A threonine sat at the centre of this site, in a loop that the antibody held by both backbone and side chains. The target was a DUF2829 domain-containing protein from Acinetobacter, and the binder an antibody Fv. All structures and binding outcomes here came from computation, not experiment.

Target: MGVGACYGVLPKTNDLTFGDALVALKQGKKVAREGWNGKDQYVVAQAQATTTDASKIWNPHNKAHAEKLGGQIDVAPYCTLKTAQDTLAMGWTPSTGDLFANDWLILE

Starting design: VH: QVHLVQSGAEVKEPGSSVTVSCKASGGSSSLGNISWVRQAPGQGLEWMGGIFRRRGIITSAQRFQGRVTFTADESTTTVYMDLSSLRSDDTAVYYCARSGFYLPRSDPNSQTEVLESWGQGTLVTVSS VL: EIVMTQSPATLSLSSGERATLSCRASRSIDTALAWYQQKPGQAPRLLIYDASSRATGFSARFAGSGSGTEFTLTISSLQSEDSAIYYCQQTYDKDRFTFGQGTKVEIK

Structure prediction before any mutation:
Amino acid sequence: MGVGACYGVLPKTNDLTFGDALVALKQGKKVAREGWNGKDQYVVAQAQATTTDASKIWNPHNKAHAEKLGGQIDVAPYCTLKTAQDTLAMGWTPSTGDLFANDWLILE
Amino acid sequence: QVHLVQSGAEVKEPGSSVTVSCKASGGSSSLGNISWVRQAPGQGLEWMGGIFRRRGIITSAQRFQGRVTFTADESTTTVYMDLSSLRSDDTAVYYCARSGFYLPRSDPNSQTEVLESWGQGTLVTVSS
Amino acid sequence: EIVMTQSPATLSLSSGERATLSCRASRSIDTALAWYQQKPGQAPRLLIYDASSRATGFSARFAGSGSGTEFTLTISSLQSEDSAIYYCQQTYDKDRFTFGQGTKVEIK
């Protein structure tokens, strides 16, 4: 971390913009909005494209396409929302309200 | 960037109660964690308790338990401190303070909480 | 309860001198220590967090150090605007913050 260049300054983790939250997501952090009414929700990201074997793909159409490509397929980056119902919503995207919010925070 | 605006000064009789409000505006305008800190004339700072919204906890210092209540109104982004059974030694300036959170140098899996934004203070005078 | 003890109670120095303020915790608090500056008639203002990290808006003349039970705030080259009361505060006990009693810094 480049803390030495800005000696004595640590990153703030609340009252963040979505831009800040996106940086945190790319660093593997959990992020949320303060205004999500304490619903115990968070967003994480698979921020790097990954190569996946066809053998690990459950959907038969995606698997067949991966096999057609030679047994592997790249999976693009995406976000996941952990919902208030304790489910994972793969492919979460921010709303316009989320994009312009200033109440983003990094969770421990 | 967040501003905390408190209600005005109060003069109260012993035995009565007082309510001090603290409205968050500007910046993110979300409440977050709000602490209450008082300061008697010529004295130091005394933490009274607060609403720790991230964990859904309301807590108070033992000295004030049974006499202080903290509540919040999300629709107006306002918190309230109610202090009952007032005594002359409750004369003080009462501050609300909203927490900021920062990554500590030694543990990237934790966060340090500090009282980052402070209201202007509310003088409560308990007269005889 | 974690007791915070500050010394000295009052520190009277000439402009340009170095001020050294001490804060001691009754048990180890790792680096969970903040310093606040309070000028007459004003609310306290966050100065140092995490024992040694300076808040935005304060010059490099302010430096915090320490861990465990012993902490120091140093003000190099005192200026007139540094005349204030300085409080330390532990945040190790997330449910019960406590302050030291304060050190008043005066310019002769």

Numbering runs sequentially along each chain. The threonine, target T13, was hydrogen-bonded to heavy F101 and Q111 of CDR-H3. Each mutant was compared with the template, the best design so far.

## Mutant 1: heavy 30 and 103

The replacements were heavy S30→R/L103→Y. S30, in CDR-H1, had rested against target E34. L103, in CDR-H3, had paired backbones with target P11 and leaned on T13. Incorporating both was predicted to reduce affinity sharply. No reliable pose emerged, and neither replacement could yet be blamed.

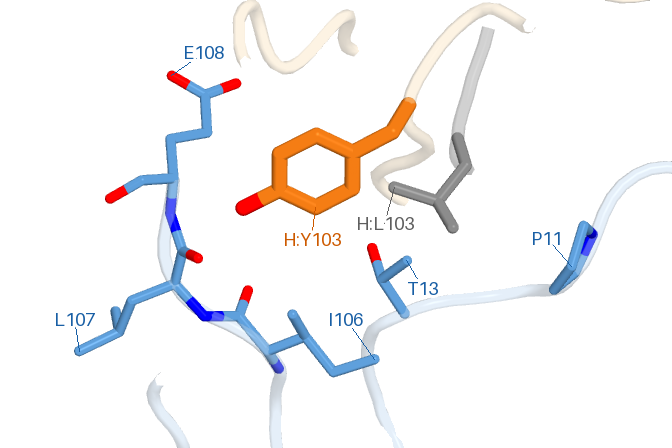
Heavy L103→Y overlaid on the template's pose near target P11, T13 and I106, with the old side chain gray, the new orange and target residues blue. Dashes in these pictures mark polar contacts in a single prediction; the text follows the consensus of the predictions, so the two can differ.

## Mutant 2: heavy 30, 109 and 110

Heavy S30→R returned with N109→S/S110→F, at CDR-H3 positions that had only grazed target E108. The modelled interaction gained strength, and this became the template. R30 formed a salt bridge with target D103 and lay against E34 and G35, despite the like charge of nearby R33. Positions 109 and 110 stayed marginal. Arginine plausibly suited this acidic patch, though its contribution was not isolated.

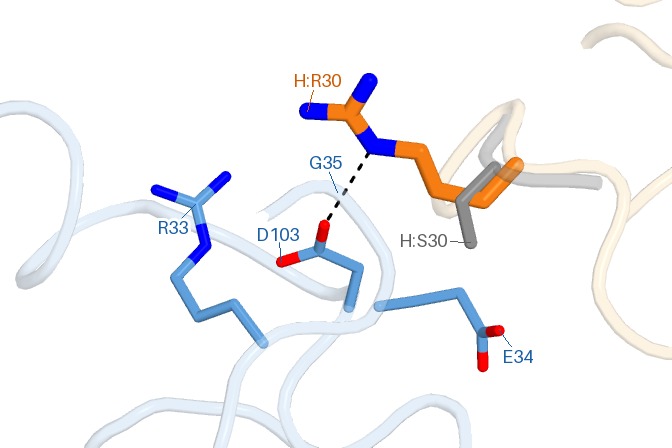
Heavy S30→R beside target R33, E34, G35 and D103.

## Mutant 3: heavy 103

Heavy L103→Y was tried alone, replacing the leucine at target P11 and T13. The predicted result was a large setback, with no dependable pose. Tyrosine's long, rigid ring probably fitted poorly where the two backbones met.

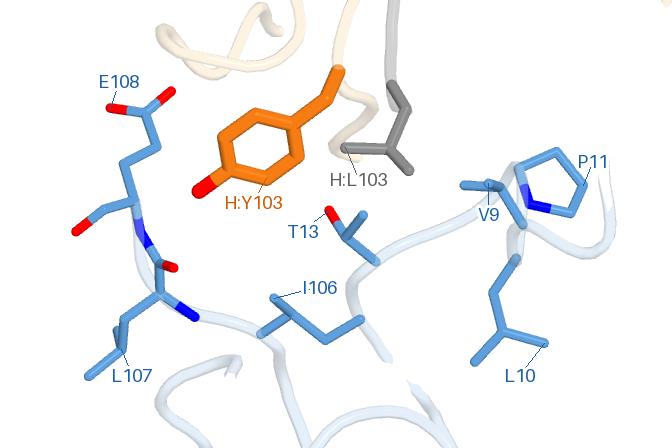
Heavy L103→Y overlaid on the template's pose near target P11, T13 and I106.

## Mutant 4: light 49

Light Y49→M changed a framework residue that, in this template, merely brushed target P11. Incorporating it was predicted to boost affinity, and it was carried forward. M49 settled against target L10, as did heavy Y102 and light S53, while heavy L103 gained packing with P11. Flexible, nonpolar methionine apparently let both chains close around this hydrophobic stretch.

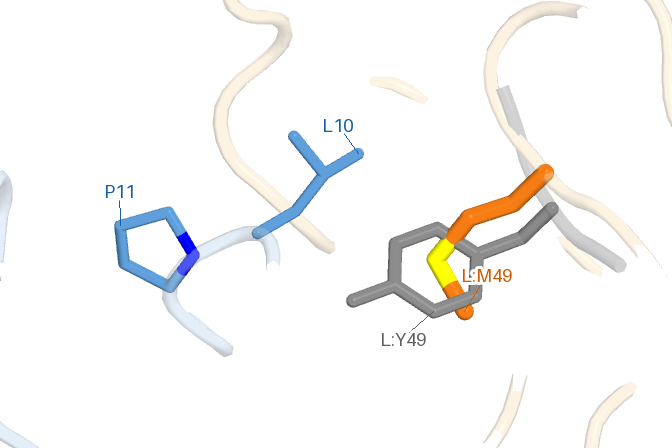
Light Y49→M beside target L10 and P11.

## Mutant 5: heavy 103 again

Heavy L103→Y was tested on the new template, where leucine lay against both target P11 and T13. The interaction lost predicted strength. Tyrosine kept the leucine's contacts, but heavy F101 lost a backbone hydrogen bond to T13, and heavy Y102 left target P11 and K12. The ring seemed to fit at its neighbours' expense.

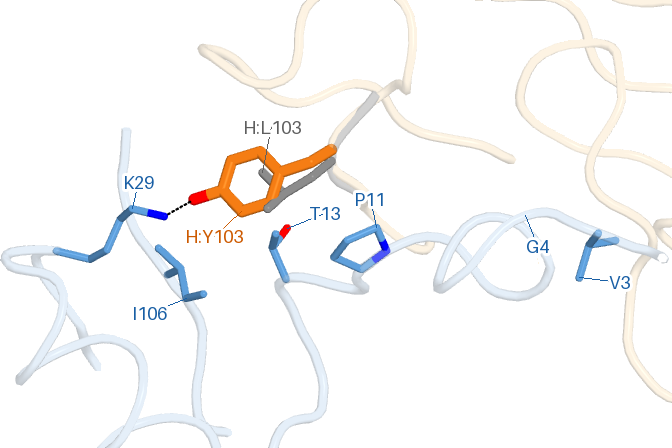
Heavy L103→Y beside target P11, T13, K29 and I106.

## Mutant 6: heavy 53 and 100

In heavy R53→W/G100→D, the CDR-H2 arginine had made a salt bridge with target E34 and hydrogen bonds to its backbone and to N37. G100 had skimmed target K12 and N14. The pair was a major predicted setback and gave no trustworthy pose. Tryptophan could not keep the salt bridge, and aspartate may have crowded CDR-H3; either could have been responsible.

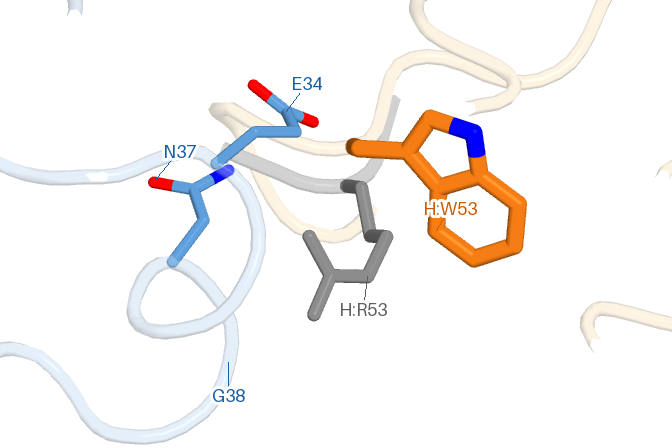
Heavy R53→W near target E34, N37 and G38.

## Mutant 7: heavy 101

Heavy F101→S removed a ring that had rested on target N14, from a residue whose backbone bonded to T13 and N14. Incorporating it was predicted to reduce affinity. Serine made hydrogen bonds to both, and heavy R54 gained a salt bridge with target E34. However, the packing on N14 went, heavy Y102 slid from target P11 and K12 toward Y7, and heavy E116 lost its salt bridge with K12. The ring had probably kept the loop seated.

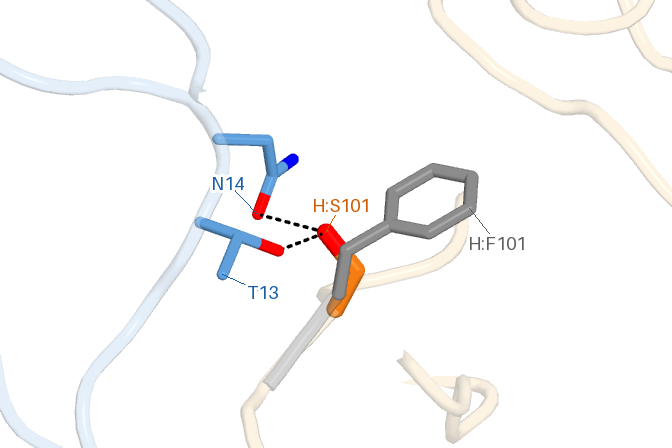
Heavy F101→S beside target T13 and N14.

## Mutant 8: heavy 30, 100 and 103

Heavy R30→K/G100→R/L103→R altered the partner of target D103, the glycine near K12 and N14, and the leucine on P11 and T13. The modelled interaction weakened greatly, leaving no credible pose. Lysine conserved the charge, so the new arginines near target K12 were likelier, though unproven, causes.

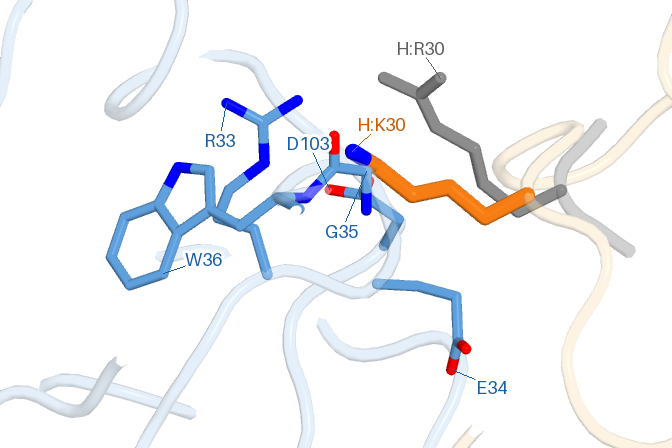
Heavy R30→K overlaid on the template's pose near target R33, E34 and D103.

## Mutant 9: heavy 30, 101 and 103

Heavy R30→S/F101→Y/L103→Y changed the residues contacting target D103, N14 and P11, respectively. The prediction was a severe setback, and the pose was unresolved. Y103 had already been costly alone, and giving up the salt bridge may have added to the loss.

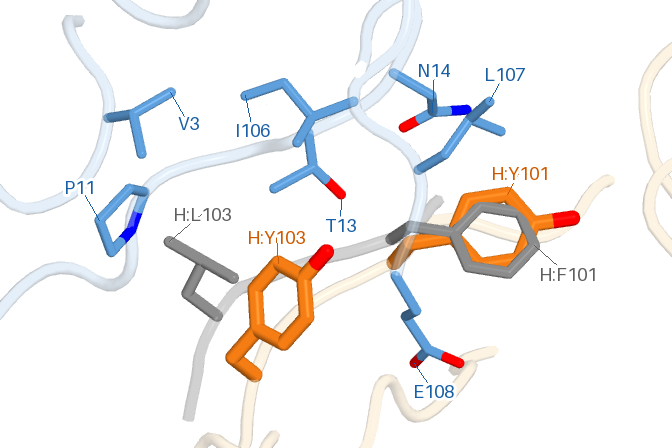
Heavy L103→Y and F101→Y overlaid on the template's pose near target P11, T13 and N14.

## Mutant 10: heavy 30, 103 and 105

Heavy R30→V/L103→I/R105→M replaced the arginine at target D103, the leucine on P11 and T13, and an arginine loosely near G8, V9 and L10. Incorporating them was predicted to leave affinity about the same, so the template stood. V30 touched target E34 and D103 without a salt bridge, I103 reproduced leucine's contacts, and M105 lay against L10. Either the salt bridge mattered little or new packing offset its loss.

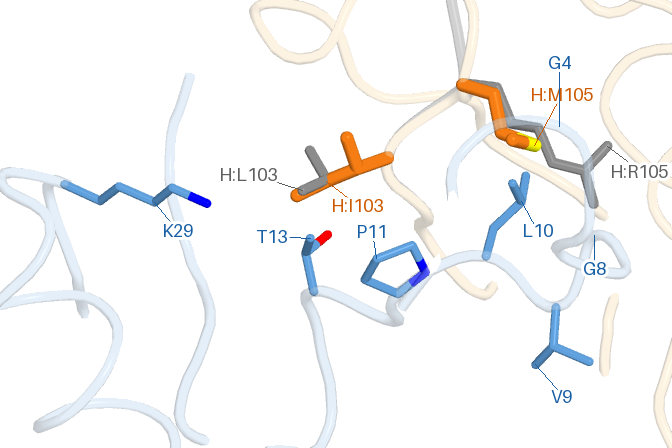
Heavy L103→I and R105→M beside target L10, P11 and T13.

## Mutant 11: heavy 54 and 116

In heavy R54→I/E116→W, R54 had only brushed target L105, whereas E116 had formed a salt bridge with K12, close to the like-charged D15. The interaction lost much of its predicted strength, and no convincing pose remained. Putting a bulky ring in place of K12's charge partner was a plausible cause, not separable from I54.

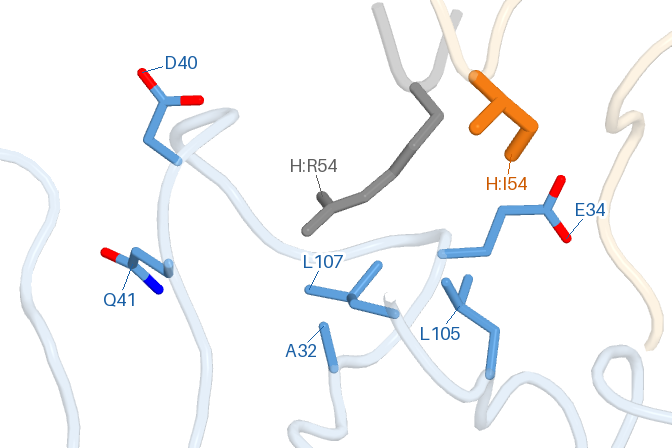
Heavy R54→I near target E34, L105 and L107.

## Mutant 12: heavy 100

Heavy G100→S added a small side chain where glycine had grazed target K12 and N14. The change was predicted to be neutral and was not kept. Serine hydrogen-bonded to K12, and heavy E116 no longer lay close to target D15. The new bond may only have repaid the cost of displacing water.

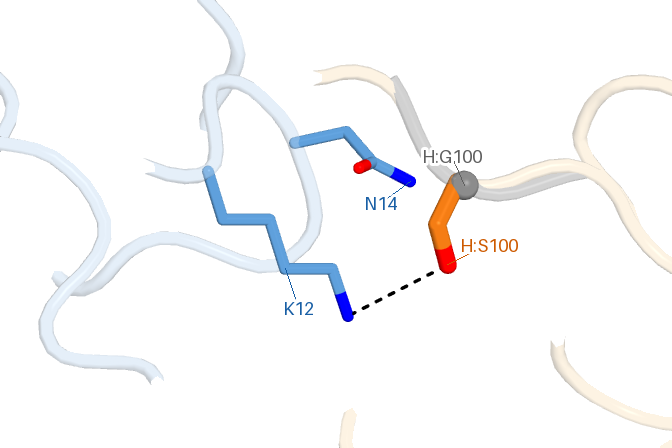
Heavy G100→S beside target K12 and N14.

## Mutant 13: heavy 101 to 103

Heavy F101→K/Y102→F/L103→V rewrote the stretch that lay along target L10 through N14. Incorporating these was predicted to reduce affinity drastically, with no reliable pose. Losing the ring at 101 echoed the serine mutant, although the subtler replacements could also have contributed.

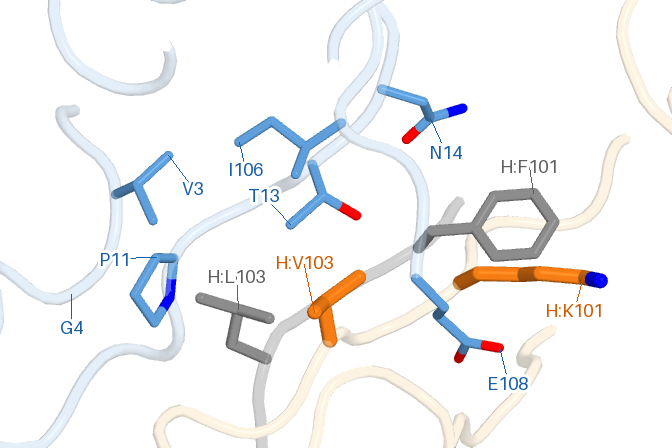
Heavy F101→K and L103→V overlaid on the template's pose near target P11, T13 and N14.

## Mutant 14: heavy 100, 101 and 103

Heavy G100→S/F101→Y/L103→Y changed residues facing target P11 through N14. The modelled interaction became far weaker, and its pose was uncertain. Since S100 alone had been neutral, suspicion fell on Y103, with Y101 never tested separately.

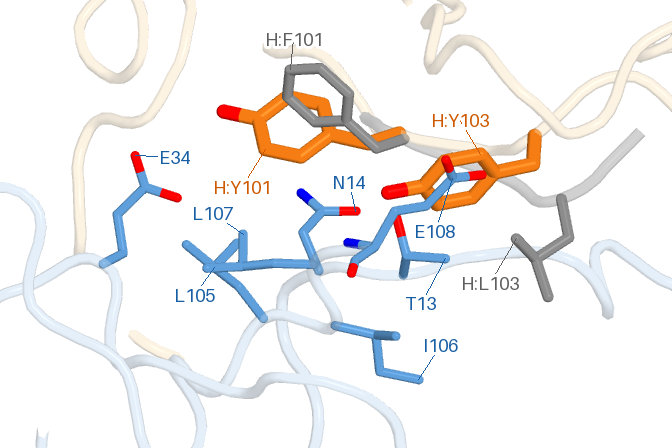
Heavy F101→Y and L103→Y near target T13, N14 and I106.

## Mutant 15: heavy 100 and 110

Heavy G100→Y/F110→Y enlarged residues that had made only glancing contact, the first with target K12 and N14, the second with E108. This was a large predicted setback without a dependable pose. Position 110 gained just a hydroxyl, so crowding at 100 seemed likelier: a lightly touching glycine need not have room for a ring.

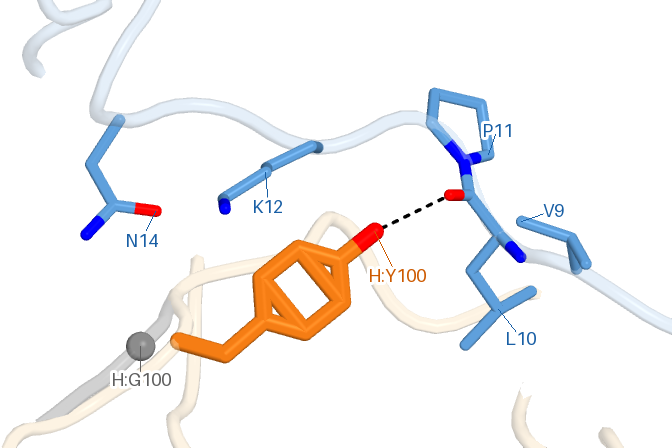
Heavy G100→Y near target P11, K12 and N14.

## Mutant 16: heavy 104 and 110

Heavy P104→K/F110→L replaced CDR-H3 residues at the fringes of target L10 and E108. Incorporating them was predicted to boost affinity, and both were kept. K104 made no lasting target contact and L110 stayed marginal, but the backbone of heavy P108 gained a hydrogen bond to target K29. The replaced residues' contacts did not explain the gain; removing proline may have let the loop resettle.

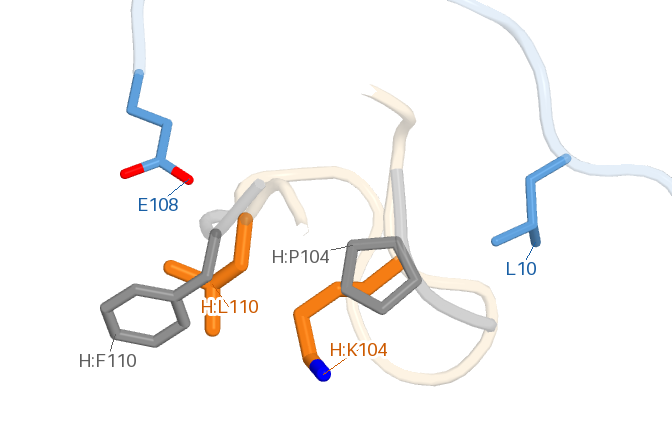
Heavy F110→L and P104→K near target E108 and L10.

## What the predictions favored

The best design was mutant 16, carrying heavy S30→R/P104→K/N109→S/S110→L and light Y49→M. It was predicted to bind far better than the start, with moderate confidence in its modelled interface.

Final design: VH: QVHLVQSGAEVKEPGSSVTVSCKASGGSSRLGNISWVRQAPGQGLEWMGGIFRRRGIITSAQRFQGRVTFTADESTTTVYMDLSSLRSDDTAVYYCARSGFYLKRSDPSLQTEVLESWGQGTLVTVSS VL: EIVMTQSPATLSLSSGERATLSCRASRSIDTALAWYQQKPGQAPRLLIMDASSRATGFSARFAGSGSGTEFTLTISSLQSEDSAIYYCQQTYDKDRFTFGQGTKVEIK

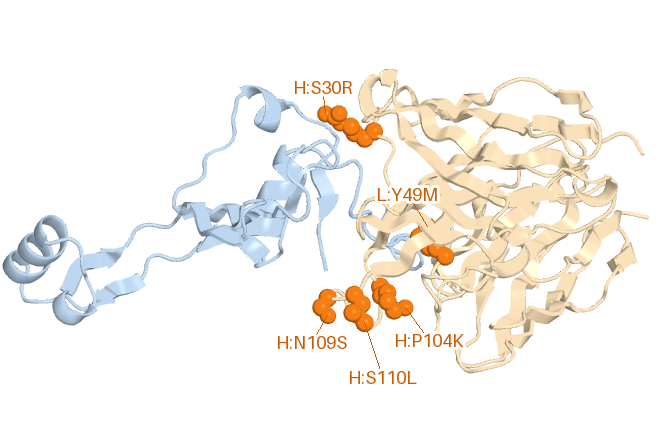
The final complex, with the target pale blue, the binder pale orange and side chains that differ from the start as orange spheres.

The predictions favored preserving heavy 101 to 103 along target L10 through N14: phenylalanine at 101, the original tyrosine at 102, and leucine, or perhaps isoleucine, at 103. Heavy 100 was best left small, as glycine or serine. Around target L10, they favored flexible, nonpolar methionine at light 49.

Charge partners surrounded this core: heavy E116 for target K12, heavy R98 for D15, heavy R30 for D103 and light K94 for E108, while heavy Q111 hydrogen-bonded to T13. None was tested alone, and R30 appeared replaceable.

The clearest things to avoid were tyrosine at heavy 103 and serine at heavy 101. Large or charged residues at heavy 100, and loss of heavy R53, R54 or E116, were disfavored only in combinations. Extra hydrogen bonds did not by themselves raise predicted affinity; keeping CDR-H3 seated along the target loop appeared to matter more.